The surface covered by this nanobody consisted of helices, an adjoining loop and the beginning of a strand. It belonged to a Clostridiaceae target, the thiamin/hydroxymethyl pyrimidine-binding YkoF putative domain-containing protein.

Target sequence: MHPVPKAPLTSCEITYFPIDAKNYLEDIDKVLEIIKSYPVTVEIGILSTTIQGSSKEIFGLLQEIYHTMDEENCNFTISVMLSNICGCDP

Starting nanobody: DVQLVESGGGLVQPGGSLRLSCAYSGSVYSLFTVDWYRQAPGKERELVAGIDVIEFDFADSTNYADSVKGRFTISRDSAKNTVYLQMNSLKPEDTAVYYCNANRPRKDGSINYWGQGTQVTVSS

Predicted complex (target, then binder):
Amino acid sequence: MHPVPKAPLTSCEITYFPIDAKNYLEDIDKVLEIIKSYPVTVEIGILSTTIQGSSKEIFGLLQEIYHTMDEENCNFTISVMLSNICGCDP
Amino acid sequence: DVQLVESGGGLVQPGGSLRLSCAYSGSVYSLFTVDWYRQAPGKERELVAGIDVIEFDFADSTNYADSVKGRFTISRDSAKNTVYLQMNSLKPEDTAVYYCNANRPRKDGSINYWGQGTQVTVSS
Repeated sequence: MHPVPKAPLTSCEITYFPIDAKNYLEDIDKVLEIIKSYPVTVEIGILSTTIQGSSKEIFGLLQEIYHTMDEENCNFTISVMLSNICGCDP
Repeated sequence: DVQLVESGGGLVQPGGSLRLSCAYSGSVYSLFTVDWYRQAPGKERELVAGIDVIEFDFADSTNYADSVKGRFTISRDSAKNTVYLQMNSLKPEDTAVYYCNANRPRKDGSINYWGQGTQVTVSS
């Protein structure tokens, strides 16, 4: 059995739901730009965005999304799934 | 944007203690780390200690320069957006201006914010 690497990846699946937004696409674009600014692996899907990186990076970007959109008085729901089990071997 | 204000510097005898504070404000939720640097007259600015400030970090991560390990302790109070540097067993060579630095990670390099510094003098 191969041991888990010392710098383990955290996997995150995130979906951002703007609620009663004036421009839903602008809100979603802001969130995607935050995600893209982080040094993480990102796959943007139709239903959700999958992110892999260190736990520090993932929690940092989640924190920035929440507070950025909250401080702009946006209403939203965020669905997040986190895993510490690495799917590193595709 | 992010502003940093250092405080707690002063004059102390060798073997004494001081606690420095770095209060950060503004867009603080984009910050990754807060570090202390120091610069003595005629010397280059050097890293002293650093701490992660991510609110949801389940593992504290700190680092120290070899010259201060065992004597200095970095800590944070997230409710006050403040990082502390507890400096014990102070030596004359610890005399410097101490600067707070906050770091925001980016794919193309980090953005760094600096305070104005606070003077620490260990009398001989």

Every structure and every effect on binding came from a prediction model's assessment of the interface, not from measurement. Residues were numbered sequentially along each chain, without an antibody scheme, and each mutant was compared with the best design so far, called the reference.

The first mutant combined S30K in CDR1 with K107R in CDR3. Neither old residue had assignable contacts, because the starting nanobody could not be placed reliably. For predicted binding, the pair was beneficial, and it became the reference. Lys30 lay against target Glu64, while Arg107 hydrogen-bonded to the target backbone at Lys36, Ser37, Tyr38 and Val40. Arginine's several donors probably suited this loop, although either substitution could have contributed.

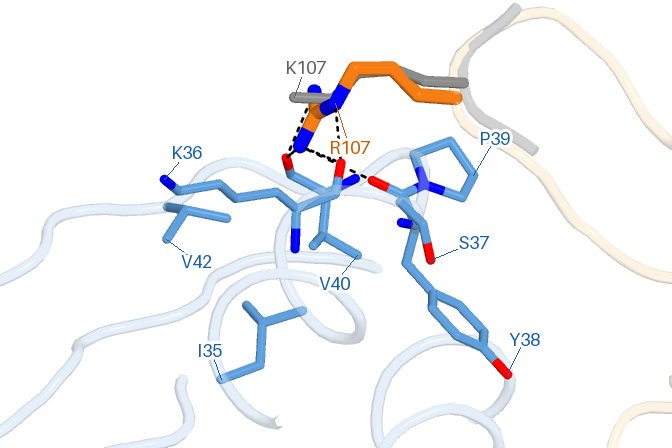
K107R beside target residues Ile35 to Val40, with the old side chain gray, the new one orange and target residues blue. Here and below, any dashes link polar atoms that lie close in one sampled model; the description keeps to bonds found in a majority of the models.

F32S and P105I replaced a phenylalanine touching target Tyr38, Lys56, Glu57 and Gly60, and a proline touching Tyr38. Binding was expected to increase, and both were kept. Ser32 touched only target Lys56, but Ile105 spanned Tyr38, Pro39, Lys56 and Glu57, apparently taking over much of the vacated surface.

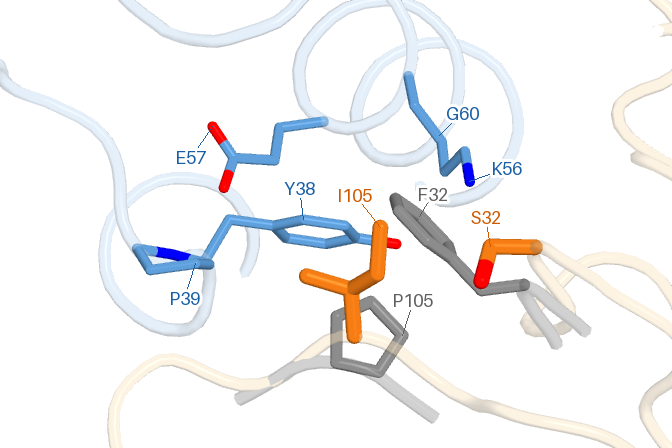
P105I and F32S near target Tyr38, Pro39, Lys56 and Glu57.

Y29H altered a CDR1 tyrosine that lay along target Glu64, His67 and Glu71, hydrogen-bonding to the last. Predicted affinity held about steady, and the reference stood. His29 retained the contact with target His67 and a backbone hydrogen bond to Gln63, suggesting that the bond to Glu71 was dispensable.

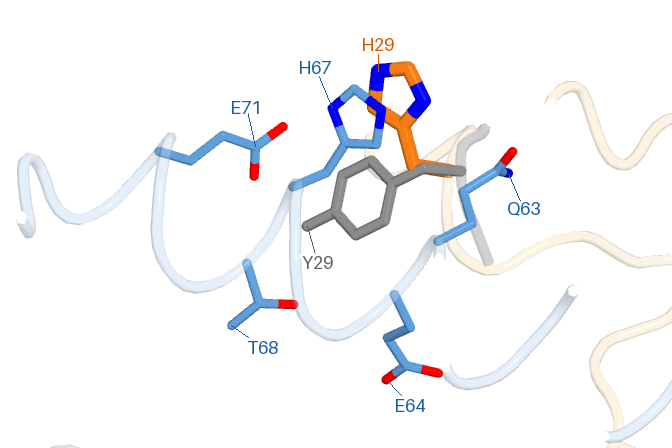
Y29H near target Gln63, Glu64, His67 and Glu71.

I54V shortened a CDR2 residue touching target Lys56 and Phe59, while R107K replaced the arginine bonded to the target loop. The pair was computed to be detrimental and was dropped. Val54 touched only target Phe59, Lys107 kept only its main-chain bond to Ser37, and binder Lys30 left Glu64. Lysine probably could not reproduce arginine's network, though valine may also have cost something.

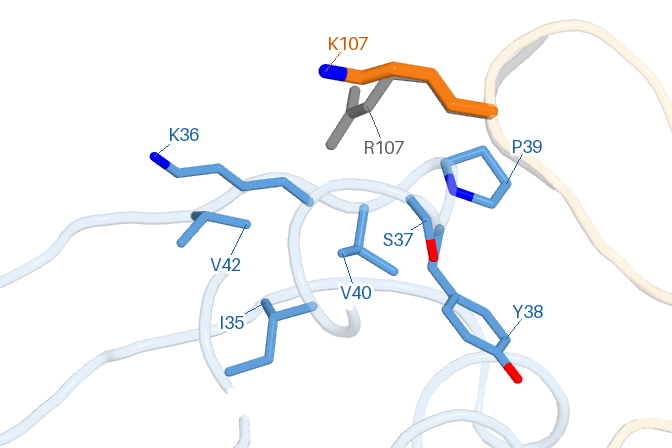
R107K beside target residues Ile35 to Val40.

I54L alone changed the same isoleucine, between target Lys56 and Phe59. Binding was expected to increase, and this mutant became the reference. Leu54 touched only target Lys56, so the contacts did not explain the gain.

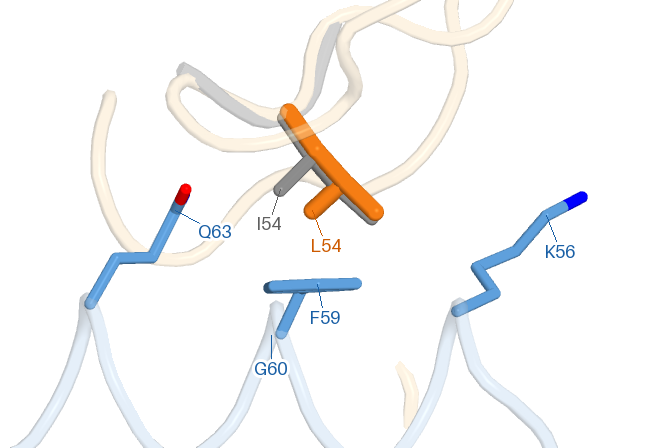
I54L near target Lys56, Phe59, Gly60 and Gln63.

F56L and R107L replaced a CDR2 ring resting on target Phe59 and Gln63, and the loop-binding arginine. Modelled affinity fell, and neither was kept. Leu56 lost target Gln63. Leu107 still lay against the loop, but its side chain could donate no hydrogen bonds, a plausible part of the loss.

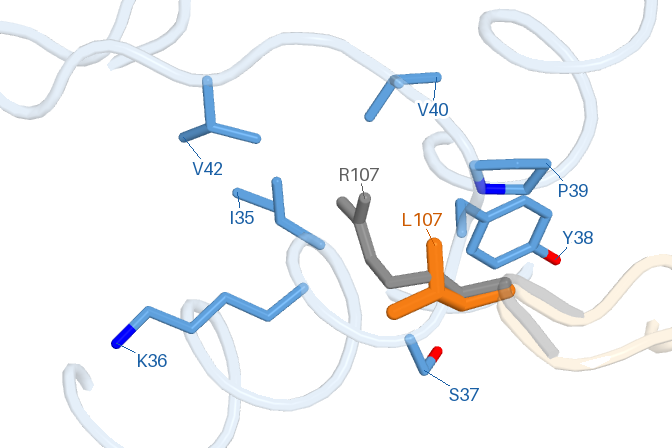
R107L beside target residues Ile35 to Val40.

T33D changed a CDR1 threonine that grazed target Lys56, and F58P a CDR2 residue with no persistent partner. The combination was beneficial in the model and was carried forward. Asp33 formed a salt bridge with target Lys56, while Pro58 made no steady contact. Charge pairing was the likelier explanation, although proline may have stiffened CDR2.

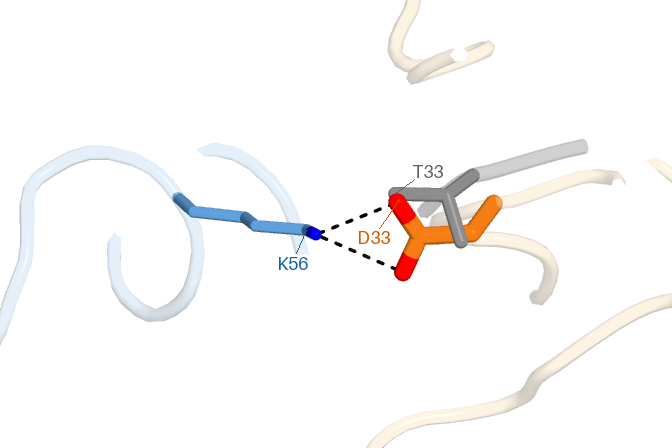
T33D beside target Lys56.

I105P and R107K restored two starting residues, replacing the isoleucine that bridged target loop and helix and the arginine bonded to the loop. Binding was expected to decrease, so the reference stayed. Pro105 no longer reached target Lys56 or Glu57, and Lys107 held only Ser37. Both losses probably mattered.

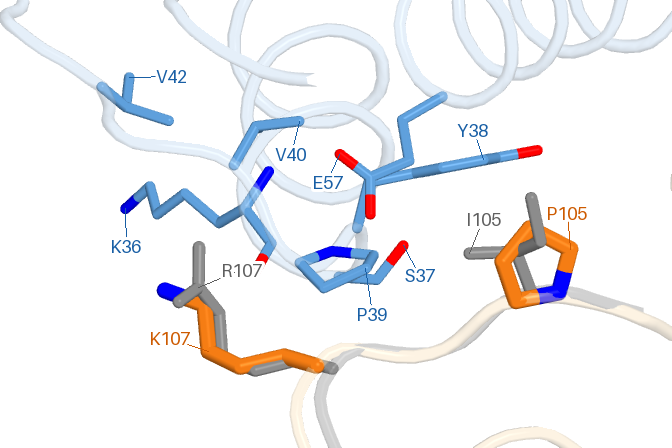
R107K and I105P near target residues Lys36 to Val40 and Glu57.

E55G removed a CDR2 glutamate that hydrogen-bonded to target His67 and, through its backbone, to Gln63, while R107V removed the arginine at the loop. Predicted affinity fell sharply, and the mutant was discarded. It could not be placed reliably, perhaps because two separate attachments had weakened together.

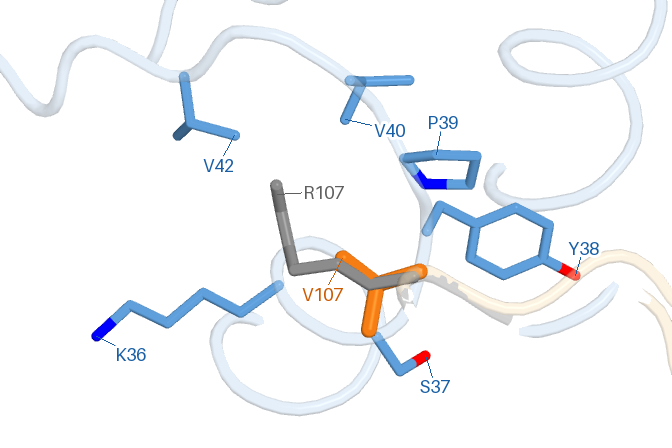
R107V beside target residues Lys36 to Val40.

Y29F deleted the hydroxyl directed at target Glu71, and R106S replaced a CDR3 arginine that hydrogen-bonded to target Ser37 and formed a salt bridge with Glu64. The pair was strongly detrimental to predicted binding and was set aside. Phe29 preserved the ring's packing and added target Thr68, whereas Ser106 merely brushed Ser37 and Pro39. Since Y29H had tolerated losing the Glu71 bond, suspicion fell mainly on R106S.

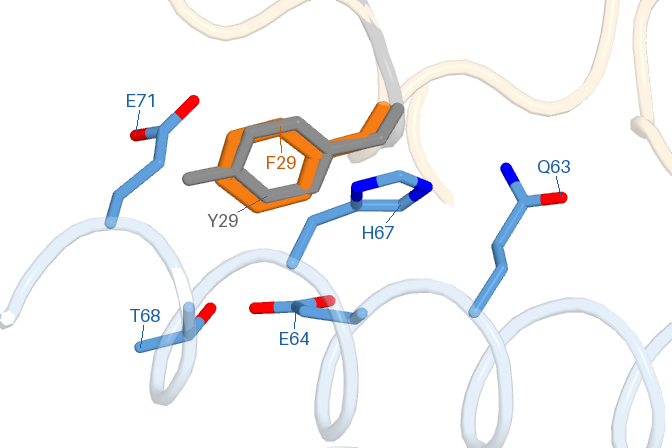
Y29F near target Glu64, His67, Thr68 and Glu71.

L54F and F56H changed the CDR2 residues touching target Lys56 and Phe59, respectively. Binding was expected to decrease greatly, and neither was retained. No dependable pose emerged, so crowding at position 54 and added polarity at 56 remained conjectures.

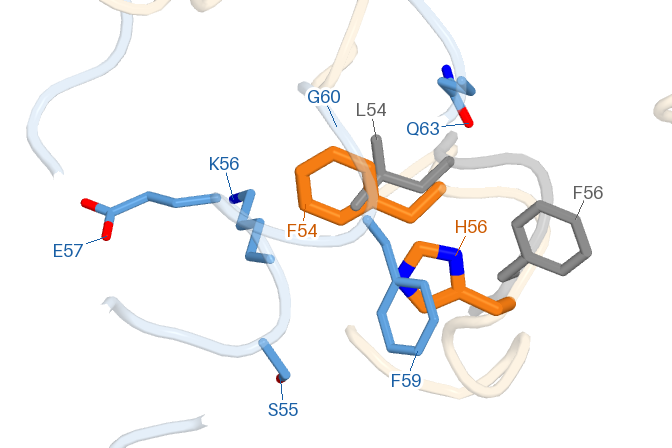
L54F and F56H, laid onto the reference pose, near target Lys56, Phe59 and Gln63.

N103V altered a CDR3 residue with no lasting target contact. Computed affinity rose, giving a new reference. Val103 also stayed clear of the target, but binder Asp33 now packed against target Lys56, Leu54 reached Gly60, and Asp57 hydrogen-bonded to Ser55. Binder Asp52 lost its salt bridge to target Lys56. The benefit was presumably indirect, through the seating of the binder's loops.

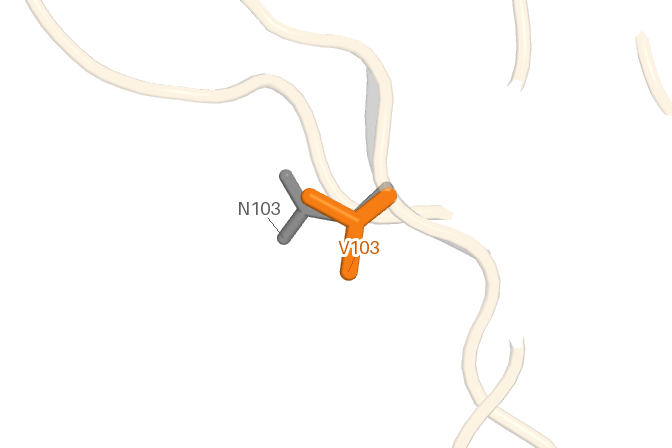
N103V, with no target residue near enough to draw.

L54H and R107Y replaced the leucine, now against target Lys56, Gly60 and Gln63, and the loop-binding arginine. The pair was highly detrimental in the model and was rejected. The binder had no reliable placement, possibly because rings fitted poorly at one or both sites.

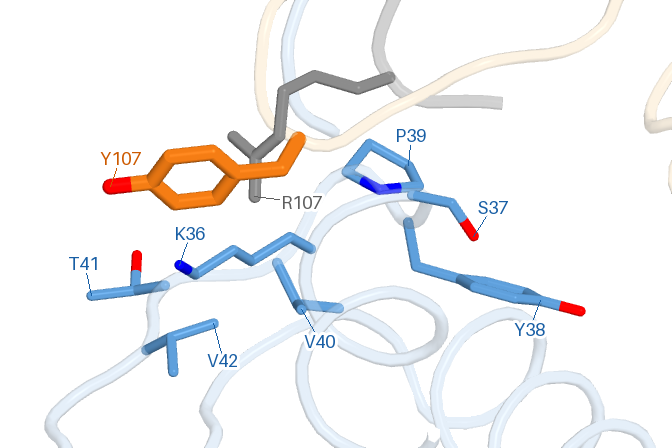
R107Y beside target residues Lys36 to Val42.

L54Y alone replaced that leucine on the same target helix. Binding was expected to drop far below the reference, so leucine stayed. Tyr54 kept target Lys56 and Gly60 but lost Gln63. Binder Ser32 and Asp33 lost packing on target Lys56, and Asp57 its bond to Ser55, although binder Asp52 regained its salt bridge and Phe56 reached Gln63. The bulkier ring probably displaced its neighbors.

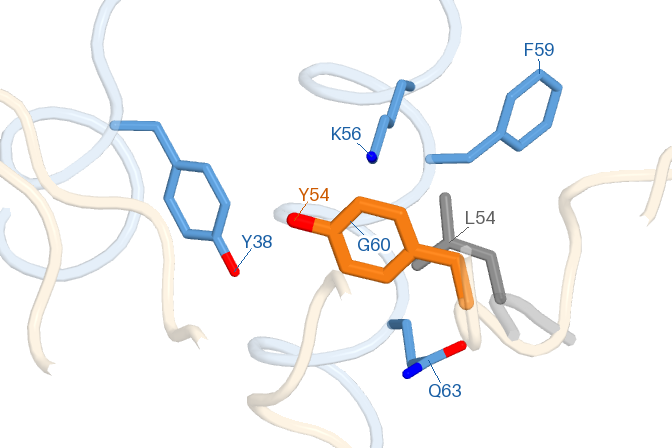
L54Y near target Tyr38, Lys56, Gly60 and Gln63.

R104S and R107K replaced two CDR3 arginines, one paired with target Glu64 and the other bonded to the loop. Predicted affinity fell, and the reference stood. Ser104 had no steady partner, and Lys107 bonded to target Lys36 and Ser37 but no longer to Tyr38 or Val40. Binder Arg106 also lost its hydrogen bond to target Ser37. Either substitution could have been responsible.

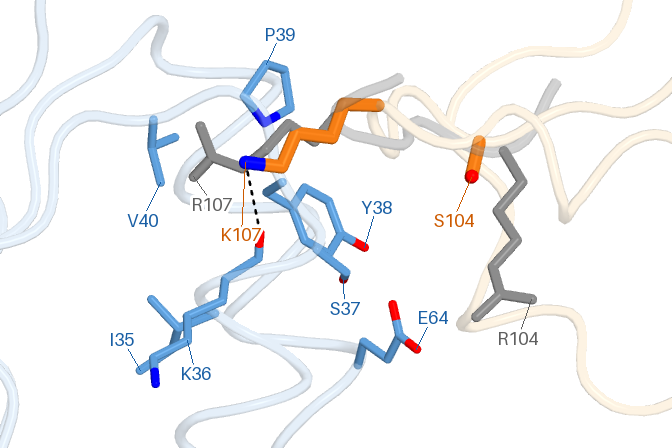
R107K and R104S near target residues Ile35 to Val40 and Glu64.

Y29F and R106A changed the tyrosine bonded to target Glu71 and the arginine linking target Ser37 and Glu64. For predicted binding, they were strongly detrimental and were not kept. Phe29 again preserved its packing, Ala106 scarcely reached the target, and binder Asp33, Leu54 and Asp57 lost interactions. The missing arginine was again the likelier cause, though it was never removed alone.

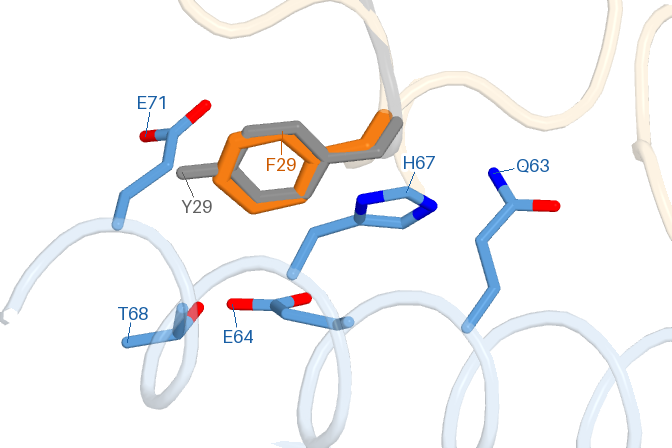
Y29F beside target Gln63, Glu64, His67 and Glu71.

The best design was therefore the reference established by N103V, which also carried S30K, F32S, T33D, I54L, F58P, P105I and K107R. Its interface was modelled confidently, and its predicted binding far exceeded that of the start.

Final nanobody: DVQLVESGGGLVQPGGSLRLSCAYSGSVYKLSDVDWYRQAPGKERELVAGIDVLEFDPADSTNYADSVKGRFTISRDSAKNTVYLQMNSLKPEDTAVYYCNAVRIRRDGSINYWGQGTQVTVSS

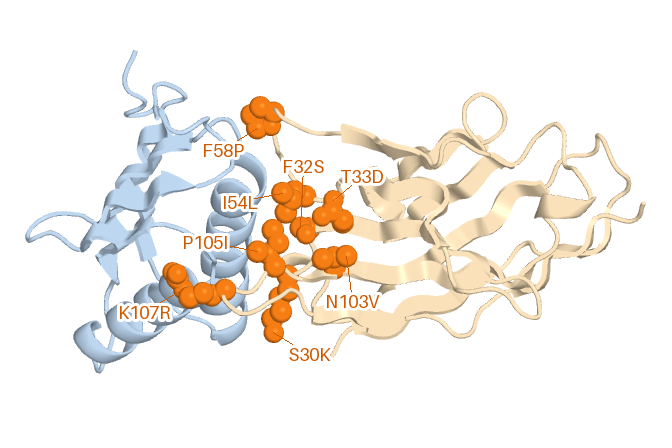
The final complex, with the target pale blue, the binder pale orange and side chains differing from the start as orange spheres.

The predictions favored arginine at binder position 107 to hydrogen-bond to the target's loop backbone, and isoleucine at 105 to bridge loop and helix. They also favored complementary charges, with binder Arg104 and Arg106 facing target Glu64 and binder Asp33 facing target Lys56. All of these preferences were inferred from paired substitutions. Single substitutions supported leucine at 54 and valine at 103, and allowed either tyrosine or histidine at 29. Binder Glu55 and Phe56 supplied a polar partner for target His67 and an aromatic one for target Phe59. The predictions disfavored rings at 54, short side chains at 106, and every mutant that gave up Arg107, even when lysine preserved its charge.